Engineer: What does the binder cover on this target?

Analyst: A largely greasy face. One target strand presents leucine, valine and phenylalanine side chains, and its edge can pair with a strand from the binder. Polar and charged loops border it. The target is lymphocyte antigen 86, also known as MD-1, a partner of the immune receptor RP105.

Engineer: These are the sequences, the target first and then the 68-residue minibinder that serves as the first template.
Target, lymphocyte antigen 86 isoform X1 from Geotrypetes seraphini: MDILTAAVSALSLFCLSESKEWPMHTICSGPNLEGYYRSCDPLQDIGLSIEPCFKTLPEVVQIKIALLLRRDIKWLTLNLSVFIQSLKVFSFSHLICEPTSTFYTFCGRRKGELIYFEGPVKFGIGTIPTEGGEREREKDPTLEGEYNVSLELFNEDNYNIACGNLTLVSH
Starting binder: MEYEEITEEEFREILEELREEEAEKFSKNLAKFLANIVANLKDLGPTIVEFGDVRFFFDNGKQYYRVI

Co-folded model of the target and the binder:
Amino acid sequence: MDILTAAVSALSLFCLSESKEWPMHTICSGPNLEGYYRSCDPLQDIGLSIEPCFKTLPEVVQIKIALLLRRDIKWLTLNLSVFIQSLKVFSFSHLICEPTSTFYTFCGRRKGELIYFEGPVKFGIGTIPTEGGEREREKDPTLEGEYNVSLELFNEDNYNIACGNLTLVSH
Amino acid sequence: MEYEEITEEEFREILEELREEEAEKFSKNLAKFLANIVANLKDLGPTIVEFGDVRFFFDNGKQYYRVI
Repeated sequence: MDILTAAVSALSLFCLSESKEWPMHTICSGPNLEGYYRSCDPLQDIGLSIEPCFKTLPEVVQIKIALLLRRDIKWLTLNLSVFIQSLKVFSFSHLICEPTSTFYTFCGRRKGELIYFEGPVKFGIGTIPTEGGEREREKDPTLEGEYNVSLELFNEDNYNIACGNLTLVSH
Repeated sequence: MEYEEITEEEFREILEELREEEAEKFSKNLAKFLANIVANLKDLGPTIVEFGDVRFFFDNGKQYYRVI
């Protein structure tokens, strides 16, 4: 094996992996929670920011999203899955946009538009009834660790509008 | 299988039972956190949630479930 053959082989392997990973970005960084994401969309990186960055889910979070639409979005469905060590522990599917009811200004936008969304998203409204309604006694050591979250958006034609892989590190 | 419509009281009872089961599998605090998320998703509009061995469907203020 000469040096030229090795160099050509290395370049060929690099070219075959042209489906490069998008860079890892920080979603948020708090004292007890750090969030990162990477686009899994083969054609674009995405912008994503979520504040505040707390272990406890606040009633309202501020979300910023930036992406280019490759298809119309008359309907938009969010699929979210949470994994611990590759084991799915939770998932949900939610209809964000529908033709007759639009909670967000980006609903109904067309192919080729650049989406910038910045606004509150409501969480933490409901609570599970517990005896006495007690607060968390202390930090929960079982929430420490790394969680992987898969986020995907699909339109009315089941076209993948956006794809994100999130990593949450809880201390 | 097909979804069965349940009352809000039945939903809370099922969710509490699931929380206890998941606490044994993972942890008490993780199960509590996830169950709280399920309760919050109830009011977001059309949503399907998998938690434990149950799938919930929420739509128009109603709740449905089935065993997976």

Analyst: In the starting model, the binder's second helix lies over target residues Phe90 and Phe92, with its far end near Leu143 and Tyr147. The binder's first strand, from position 46, pairs with target residues Ser91, Ser93 and Leu95. Structures and binding outcomes alike are computer estimates; nothing here has been measured.

Engineer: Take Pro46Gln + Val49Asn, both on that strand. Pro46 packs on target Leu95 and makes backbone hydrogen bonds to His94 and Leu95, while Val49 packs on Phe90 and Phe92. Is this variant predicted to be the better binder?

Analyst: No, it is predicted to be far worse, so the template stays. The model gives no dependable placement for either new side chain, so no new contacts can be read. A likely factor is polar Asn49 facing two phenylalanines, but the swaps come together and the blame can't be divided.

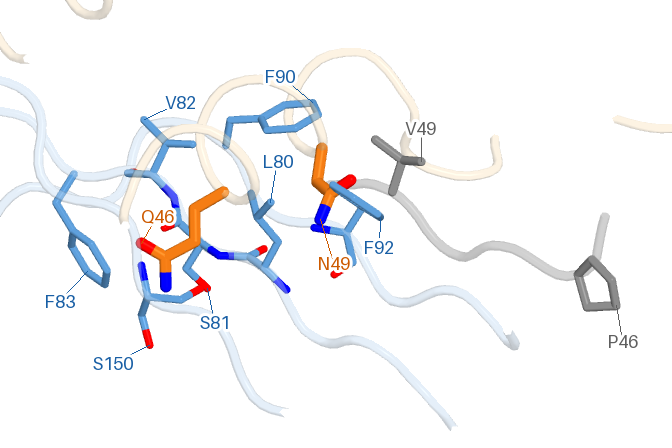
Pro46Gln + Val49Asn laid onto the earlier design's pose, with the old side chains gray, the new ones orange and target residues including Phe90 and Phe92 blue. In every panel, a dashed line is a polar contact in that particular model; the text counts only contacts that most of the models share.

Engineer: Next is Phe26Ala, in the loop before the second helix. Phe26 packs on target Leu87 and Val89. Is predicted binding stronger or weaker?

Analyst: Much weaker, by prediction, and the template is unchanged. Ala26 only grazes target Tyr147, and the whole binder settles differently. Asn40 gains a hydrogen bond to the backbone of Gly124, but Thr47 loses its packing on Phe92. Alanine is probably too small to fill the space the ring occupied.

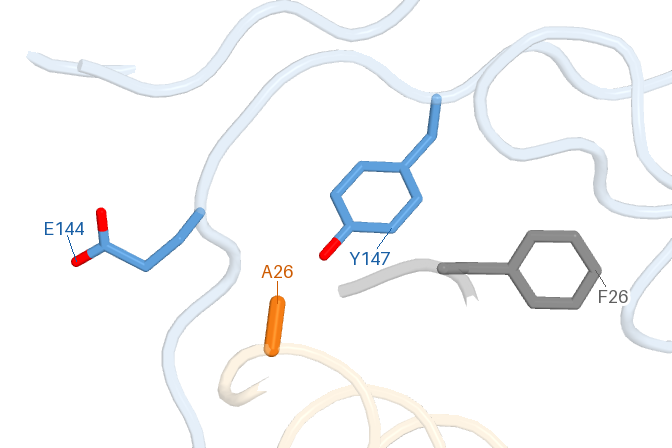
Phe26Ala, with the old binder laid onto the new pose and target residues Glu144 and Tyr147 drawn.

Engineer: Leu44Arg sits at the end of the helix, where Leu44 lightly touches target His94 and Lys122. Is the swap harmful or helpful to the modelled complex?

Analyst: Harmful, according to the prediction, and it isn't carried forward. Arg44 does gain hydrogen bonds, from its backbone to His94 and from its side chain to the backbone of Lys122. Thr47, however, no longer packs on Phe92. Placing a positive charge near Lys122 may also carry a cost.

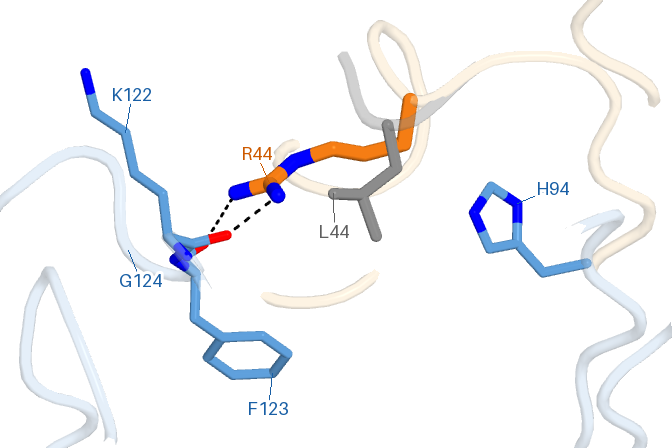
Leu44Arg beside target residues His94, Lys122, Phe123 and Gly124.

Engineer: Now Phe26Tyr + Pro46Asn. Phe26 still packs on Leu87 and Val89, and Pro46 still has its Leu95 packing and its backbone bonds to His94 and Leu95. If adopted, is the pair worth keeping for binding?

Analyst: Yes, predicted binding improves, and this variant becomes the template. Tyr26 keeps Val89 but not Leu87, and Asn46 keeps every contact the proline had. Nearby, Asn29 now packs on Pro141 and bonds to the backbone of Thr142, and Leu30 reaches Ile84. Tyrosine keeps an aromatic ring in the loop, which probably suits this greasy patch, but neither swap is tested alone.

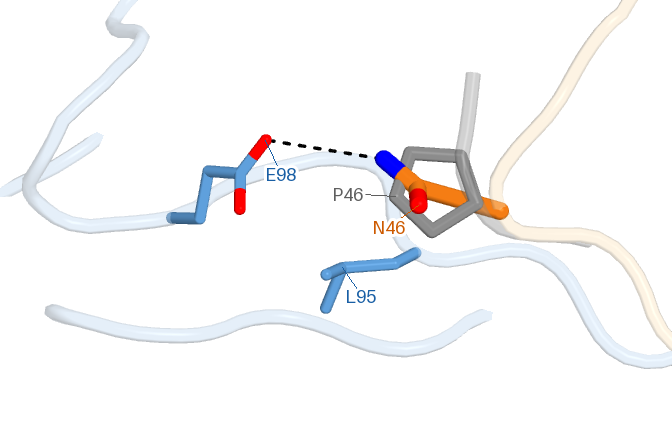
Pro46Asn beside target residues Leu95 and Glu98.

Engineer: On the new template, consider Thr47Val. Thr47 packs on target Phe92 and hydrogen-bonds to His94. Does valine make the binder stickier?

Analyst: No, it is predicted to be less sticky, and the template holds. Val47 packs on both Phe92 and His94, but the hydrogen bond is gone. The pose also shifts, and Asn46 loses its packing on Leu95. Valine is about threonine's size but can't hydrogen-bond through its side chain, which is the likeliest reason.

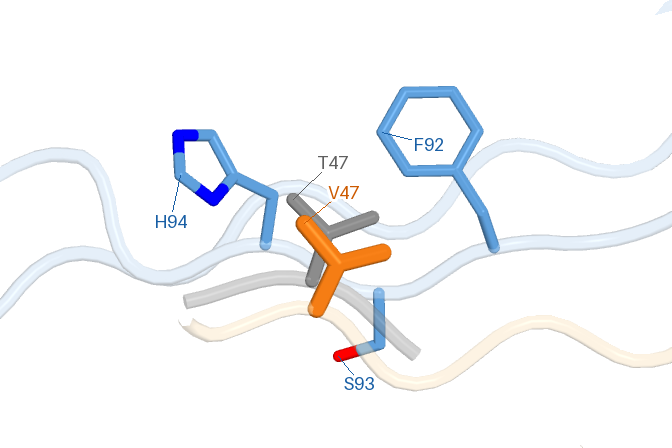
Thr47Val beside target residues Phe92, Ser93 and His94.

Engineer: Then Lys32Phe + Asn46His. Lys32, on the helix, packs on target Pro141 and bonds to the backbone of Lys139. Asn46 packs on Leu95 and makes backbone bonds to His94 and Leu95. Is this variant predicted to bind better?

Analyst: No, it is predicted to be worse, and neither swap is kept. Phe32 finds no lasting contact with the target. His46 keeps the backbone bonds but loses the packing on Leu95. Phenylalanine can't replace lysine's side-chain hydrogen bond, which may contribute, though the pair doesn't show which swap matters more.

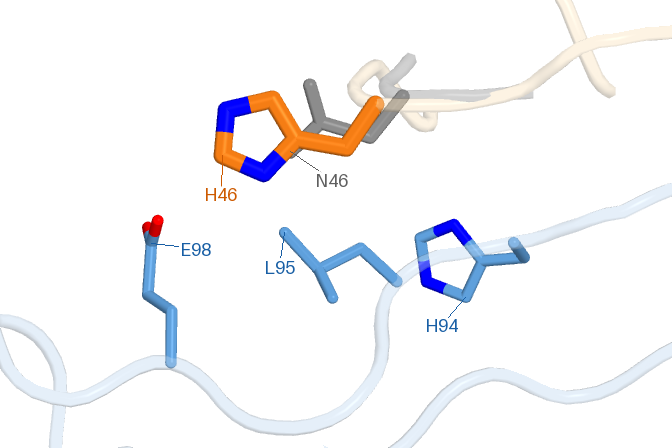
Asn46His beside target residues His94, Leu95 and Glu98.

Engineer: Ile37Leu is a swap between two greasy residues of equal size, in the middle of the helix. Ile37 packs on target Phe90. Is predicted binding stronger or weaker?

Analyst: Stronger, on the prediction, so Leu37 joins Tyr26 and Asn46 in the template. Leu37 still packs on Phe90, and Phe33 now packs on Asp140 as well. Those contacts hardly explain the gain; a slightly better fit from the different branching is only a guess.

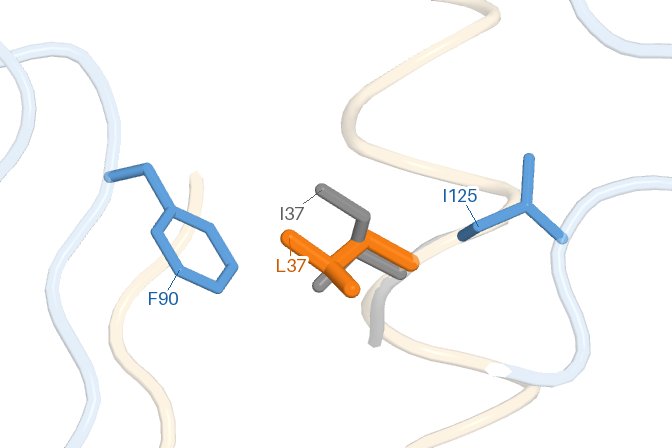
Ile37Leu beside target residues Phe90 and Ile125.

Engineer: One position along is Val38Phe. Val38 also packs on Phe90. Is a larger ring there harmful or helpful to the complex?

Analyst: Very harmful, as predicted, and the template keeps Val38. Phe38 still packs on Phe90, while Leu41 gains Phe90 and Val49 gains Phe92. Against that, Tyr26 loses Ile84, and Asn29 loses both Pro141 and its bond to Thr142. The extra bulk probably disturbs the fit at the other end of the helix.

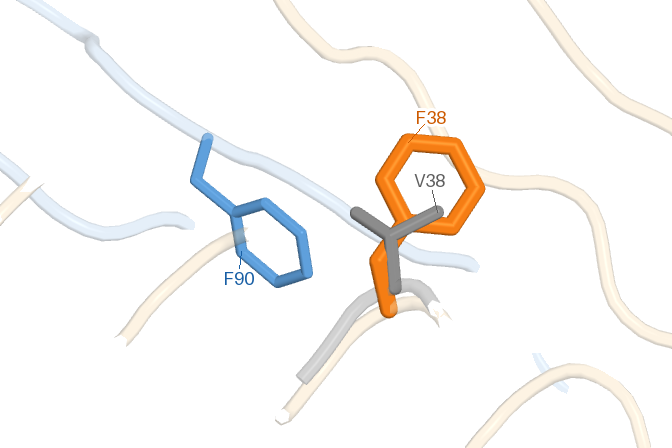
Val38Phe beside target residue Phe90.

Engineer: What about Leu34Phe + Asp43Tyr? Leu34 packs on target Val89 and Phe90, while Asp43 has no steady contact. Is the pair worth keeping?

Analyst: No, binding is predicted to decline, and the template stands. Phe34 adds Val82 to its contacts, and Tyr43 just brushes Ile125. Val49 gains Phe92 and Phe51 gains Phe90, but Asn29 loses Pro141 and Thr142, and Phe33 loses Asp140. The larger ring at 34 may be a poor fit, but this pair alone can't show that.

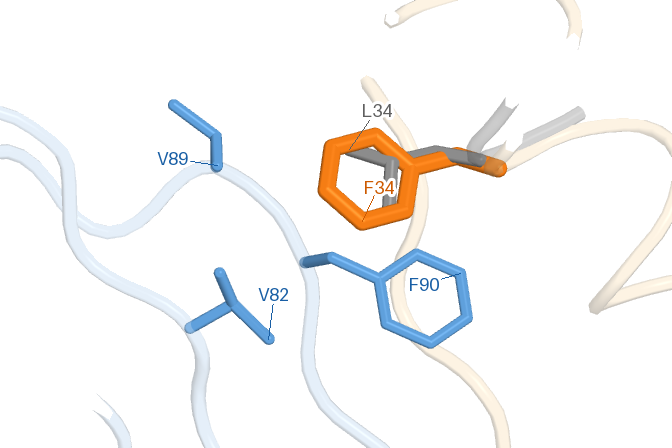
Leu34Phe beside target residues Val82, Val89 and Phe90.

Engineer: Phe33Gln, also on the helix, replaces a ring that packs on target Asp140, Pro141 and Leu143. Does glutamine make the binder stickier?

Analyst: No, it is predicted to be far less sticky, and Phe33 stays. Gln33 merely skims Lys55 and Thr56, and the pose moves. Asn29 and Lys32 both lose their packing on Pro141, though Asn29 gains a backbone bond to Asp140 and Val49 packs on Phe92. A polar side chain probably can't replace the greasy contact the ring makes.

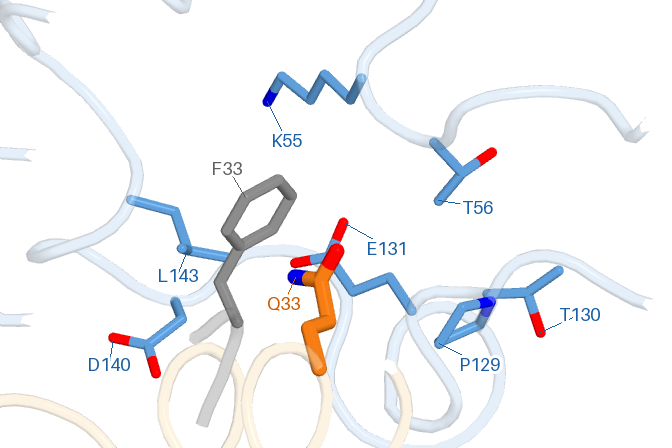
Phe33Gln, with target residues including Lys55, Thr56, Asp140 and Leu143.

Engineer: Here is Leu34Phe by itself, without the change at 43. Leu34 has the same contacts, Val89 and Phe90. Is this variant predicted to be the better binder?

Analyst: No, it is predicted to be worse, so the swap is unfavorable even on its own. Phe34 again reaches Val82 as well as Val89 and Phe90. Meanwhile Phe33 loses its packing on Asp140, and Asn36 loses its hydrogen bond to the same residue. The ring's size is the probable problem, and Leu34 remains in the template.

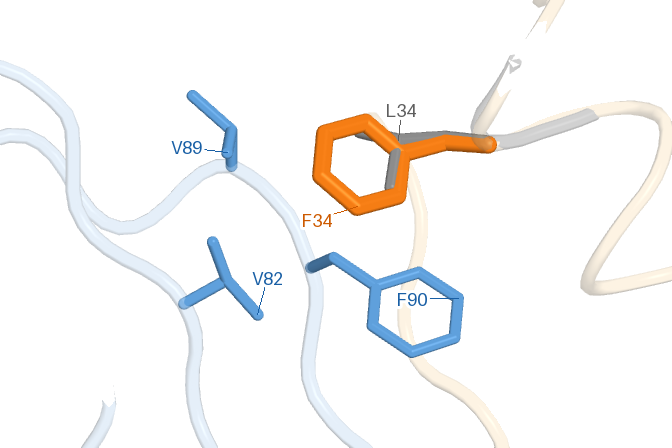
Leu34Phe as a single swap, beside target residues Val82, Val89 and Phe90.

Engineer: Leu30Pro + Lys32Arg changes two helix positions. Leu30 packs on target Ile84, Leu143 and Tyr147, and Lys32 packs on Pro141. Stronger or weaker?

Analyst: Weaker, by prediction, and the template is retained. Pro30 keeps all three contacts, but Arg32 only skirts Glu138 and Pro141. Leu41 gains Phe90 and Glu50 bonds to Ser91, while Asn46 loses its backbone pairing with Leu95. Proline generally disrupts helices, a plausible cause, but the arginine could matter too.

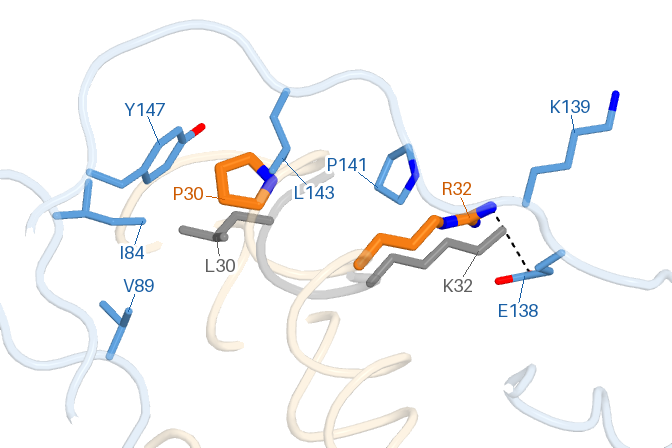
Leu30Pro + Lys32Arg, with target residues including Ile84, Pro141, Leu143 and Tyr147.

Engineer: Lys32Arg appears again in Lys32Arg + Leu41Ala. Lys32 packs on Pro141, and Leu41 packs on Phe92. Harmful or helpful?

Analyst: Harmful, the prediction says, and both original residues stay. Arg32 lightly touches Arg137 and Glu138 instead of Pro141. Ala41 still packs on Phe92, though with a much smaller side chain. Phe33 and Asn36 both lose their contacts with Asp140. Lost greasy surface at 41 may be part of it, but the two effects can't be separated.

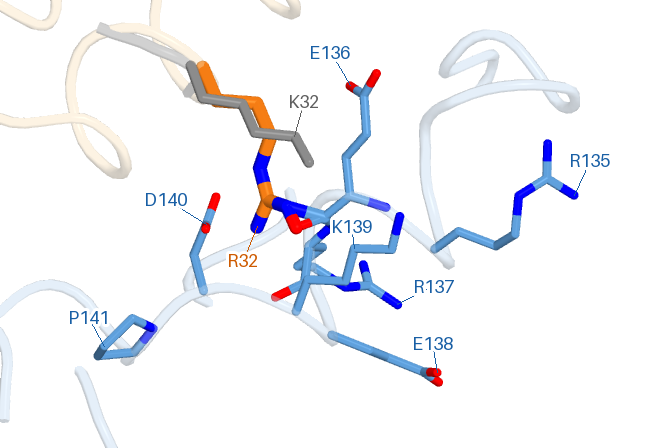
Lys32Arg, with target residues including Arg137, Glu138, Asp140 and Pro141.

Engineer: Consider Phe33Met + Asn46Gln. Phe33 packs on Asp140, Pro141 and Leu143. Asn46 packs on Leu95 and has backbone bonds to His94 and Leu95. Would the pair be worth adopting?

Analyst: No, predicted binding declines sharply, and the template is untouched. Met33 keeps only Leu143. Gln46 keeps the backbone bonds but not the packing on Leu95. Val49 gains Phe92 and Phe51 gains Phe90, yet Asn29 loses Pro141 and Thr142, and Leu30 loses Leu143. Methionine is greasy but lacks the flat ring, which may matter here; the share due to Gln46 is unknown.

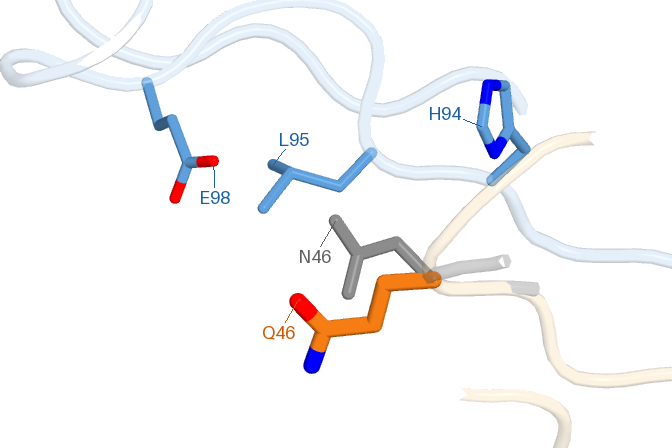
Asn46Gln beside target residues His94, Leu95 and Glu98.

Engineer: Next, Leu44Phe + Phe51Ala. Leu44 now packs on target Phe92 and His94, and Phe51, on the strand, lightly touches Val89. Does this make the binder stickier?

Analyst: No, much less sticky in the prediction, so neither swap is carried on. Phe44 keeps His94 but loses Phe92, and Ala51 only grazes Val89 and Phe90. Leu41 gains Phe90 and Val49 gains Phe92, while Tyr26 loses Ile84 and Leu30 loses Tyr147. A bulkier ring at 44 may fit poorly, but the loss of the ring at 51 is just as open a suspect.

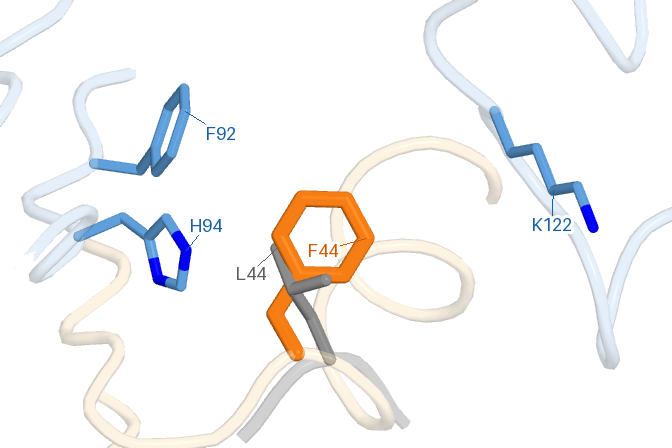
Leu44Phe beside target residues Phe92, His94 and Lys122.

Engineer: Back to position 38, with Val38Thr. Val38 packs on Phe90. Is this variant the better binder?

Analyst: No, it is predicted to be comparable, and the template keeps valine. Thr38 only lightly touches Phe90. Asn29 packs on Thr142, Val49 on Phe92 and Phe51 on Phe90, but Phe33 and Asn36 lose Asp140, and Leu34 loses Val89. Threonine is close to valine in size, which may be why the change is tolerated.

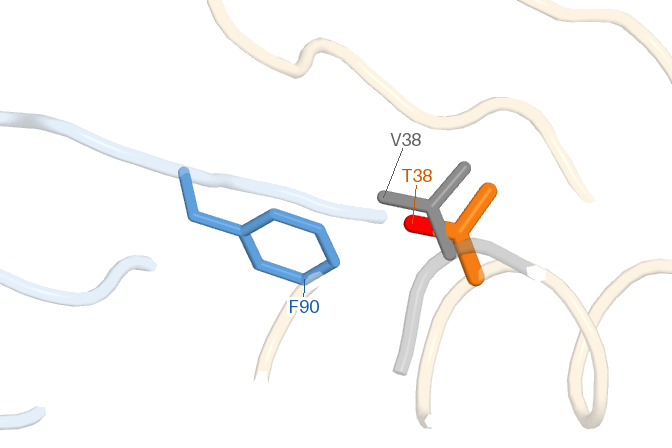
Val38Thr beside target residue Phe90.

Engineer: Leu34Trp puts a still larger ring where Leu34 packs on Val89 and Phe90. Stronger or weaker?

Analyst: Weaker, as modelled, and Leu34 stays. Trp34 holds Phe90 and reaches Tyr147 but gives up Val89. Asn29 gains contacts with Thr142 and Glu144, while Leu30 loses Ile84, and Phe33 and Asn36 lose Asp140. As with phenylalanine, excess size is the likely reason.

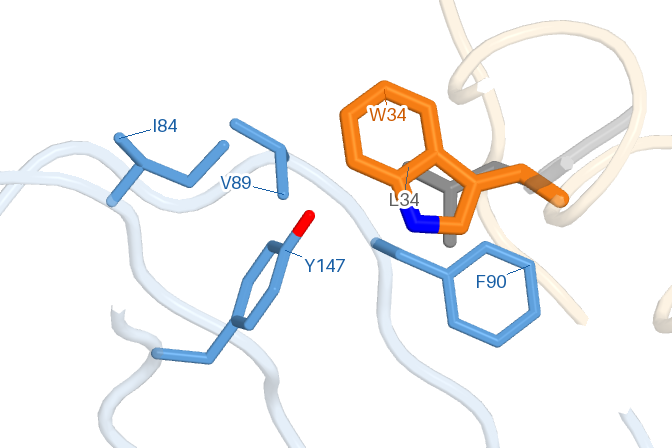
Leu34Trp beside target residues Ile84, Val89, Phe90 and Tyr147.

Engineer: And Val38Ser + Thr47Val? Val38 packs on Phe90; Thr47 packs on Phe92 and hydrogen-bonds to His94. Harmful or helpful?

Analyst: Harmful, on the prediction, so the template stands. Ser38 scarcely meets Phe90, and Val47 packs on Phe92 and His94 without the hydrogen bond. Leu41 and Phe51 both gain Phe90. Losing the bond at 47 probably hurts, as it seems to when Thr47Val is alone; what serine adds is unclear.

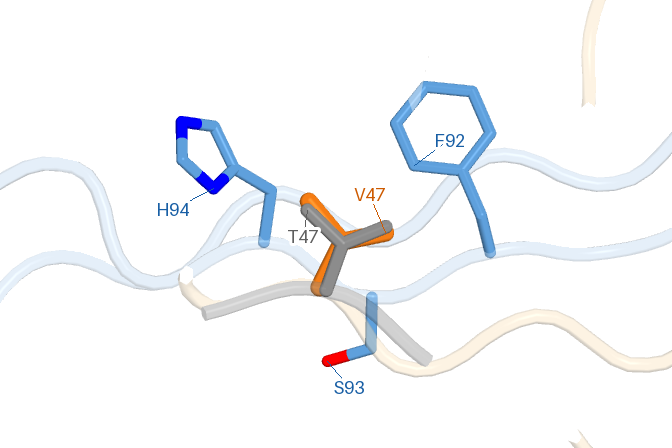
Thr47Val beside target residues Phe92, Ser93 and His94.

Engineer: Which design is the overall best, then?

Analyst: The one carrying Phe26Tyr, Pro46Asn and Ile37Leu. It is predicted to bind far better than the starting binder, though whether it binds at all is unknown.
Best design: MEYEEITEEEFREILEELREEEAEKYSKNLAKFLANLVANLKDLGNTIVEFGDVRFFFDNGKQYYRVI

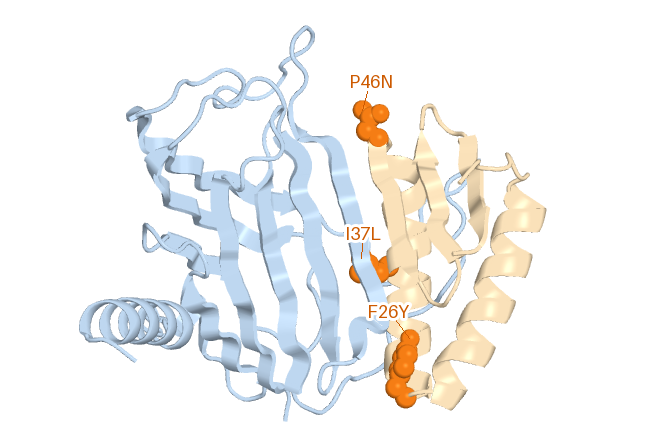
The whole final complex, target pale blue and binder pale orange, with the side chains that differ from the start as orange spheres.

Engineer: So what does this target want from a binder?

Analyst: The predictions favor a greasy helix of carefully sized side chains beside a paired strand. On the helix, position 34 wants leucine, since both larger rings are predicted to be worse. Position 38 wants something valine-sized: threonine is tolerated, phenylalanine is not. Leucine is favored at 37, and phenylalanine at 33, where glutamine is strongly disfavored.

Engineer: And the loop and the strand?

Analyst: In the loop, position 26 needs more than alanine, and an aromatic ring serves well. Tyrosine is in the best design, but it arrives with Asn46, so its own share is unknown. On the strand, Thr47 is worth keeping for both its packing on Phe92 and its hydrogen bond to His94. The backbone pairing with Ser91, Ser93 and Leu95 runs alongside.

Engineer: What should be avoided, and what stays open?

Analyst: Avoid arginine at 44, and be wary of oversized rings on the helix face over Phe90. Keeping Lys32, Leu30, Leu41 and Val49 is the cautious choice, but their swaps are only tried in pairs, so the evidence for each is indirect. The same holds for Asn46 over histidine or glutamine.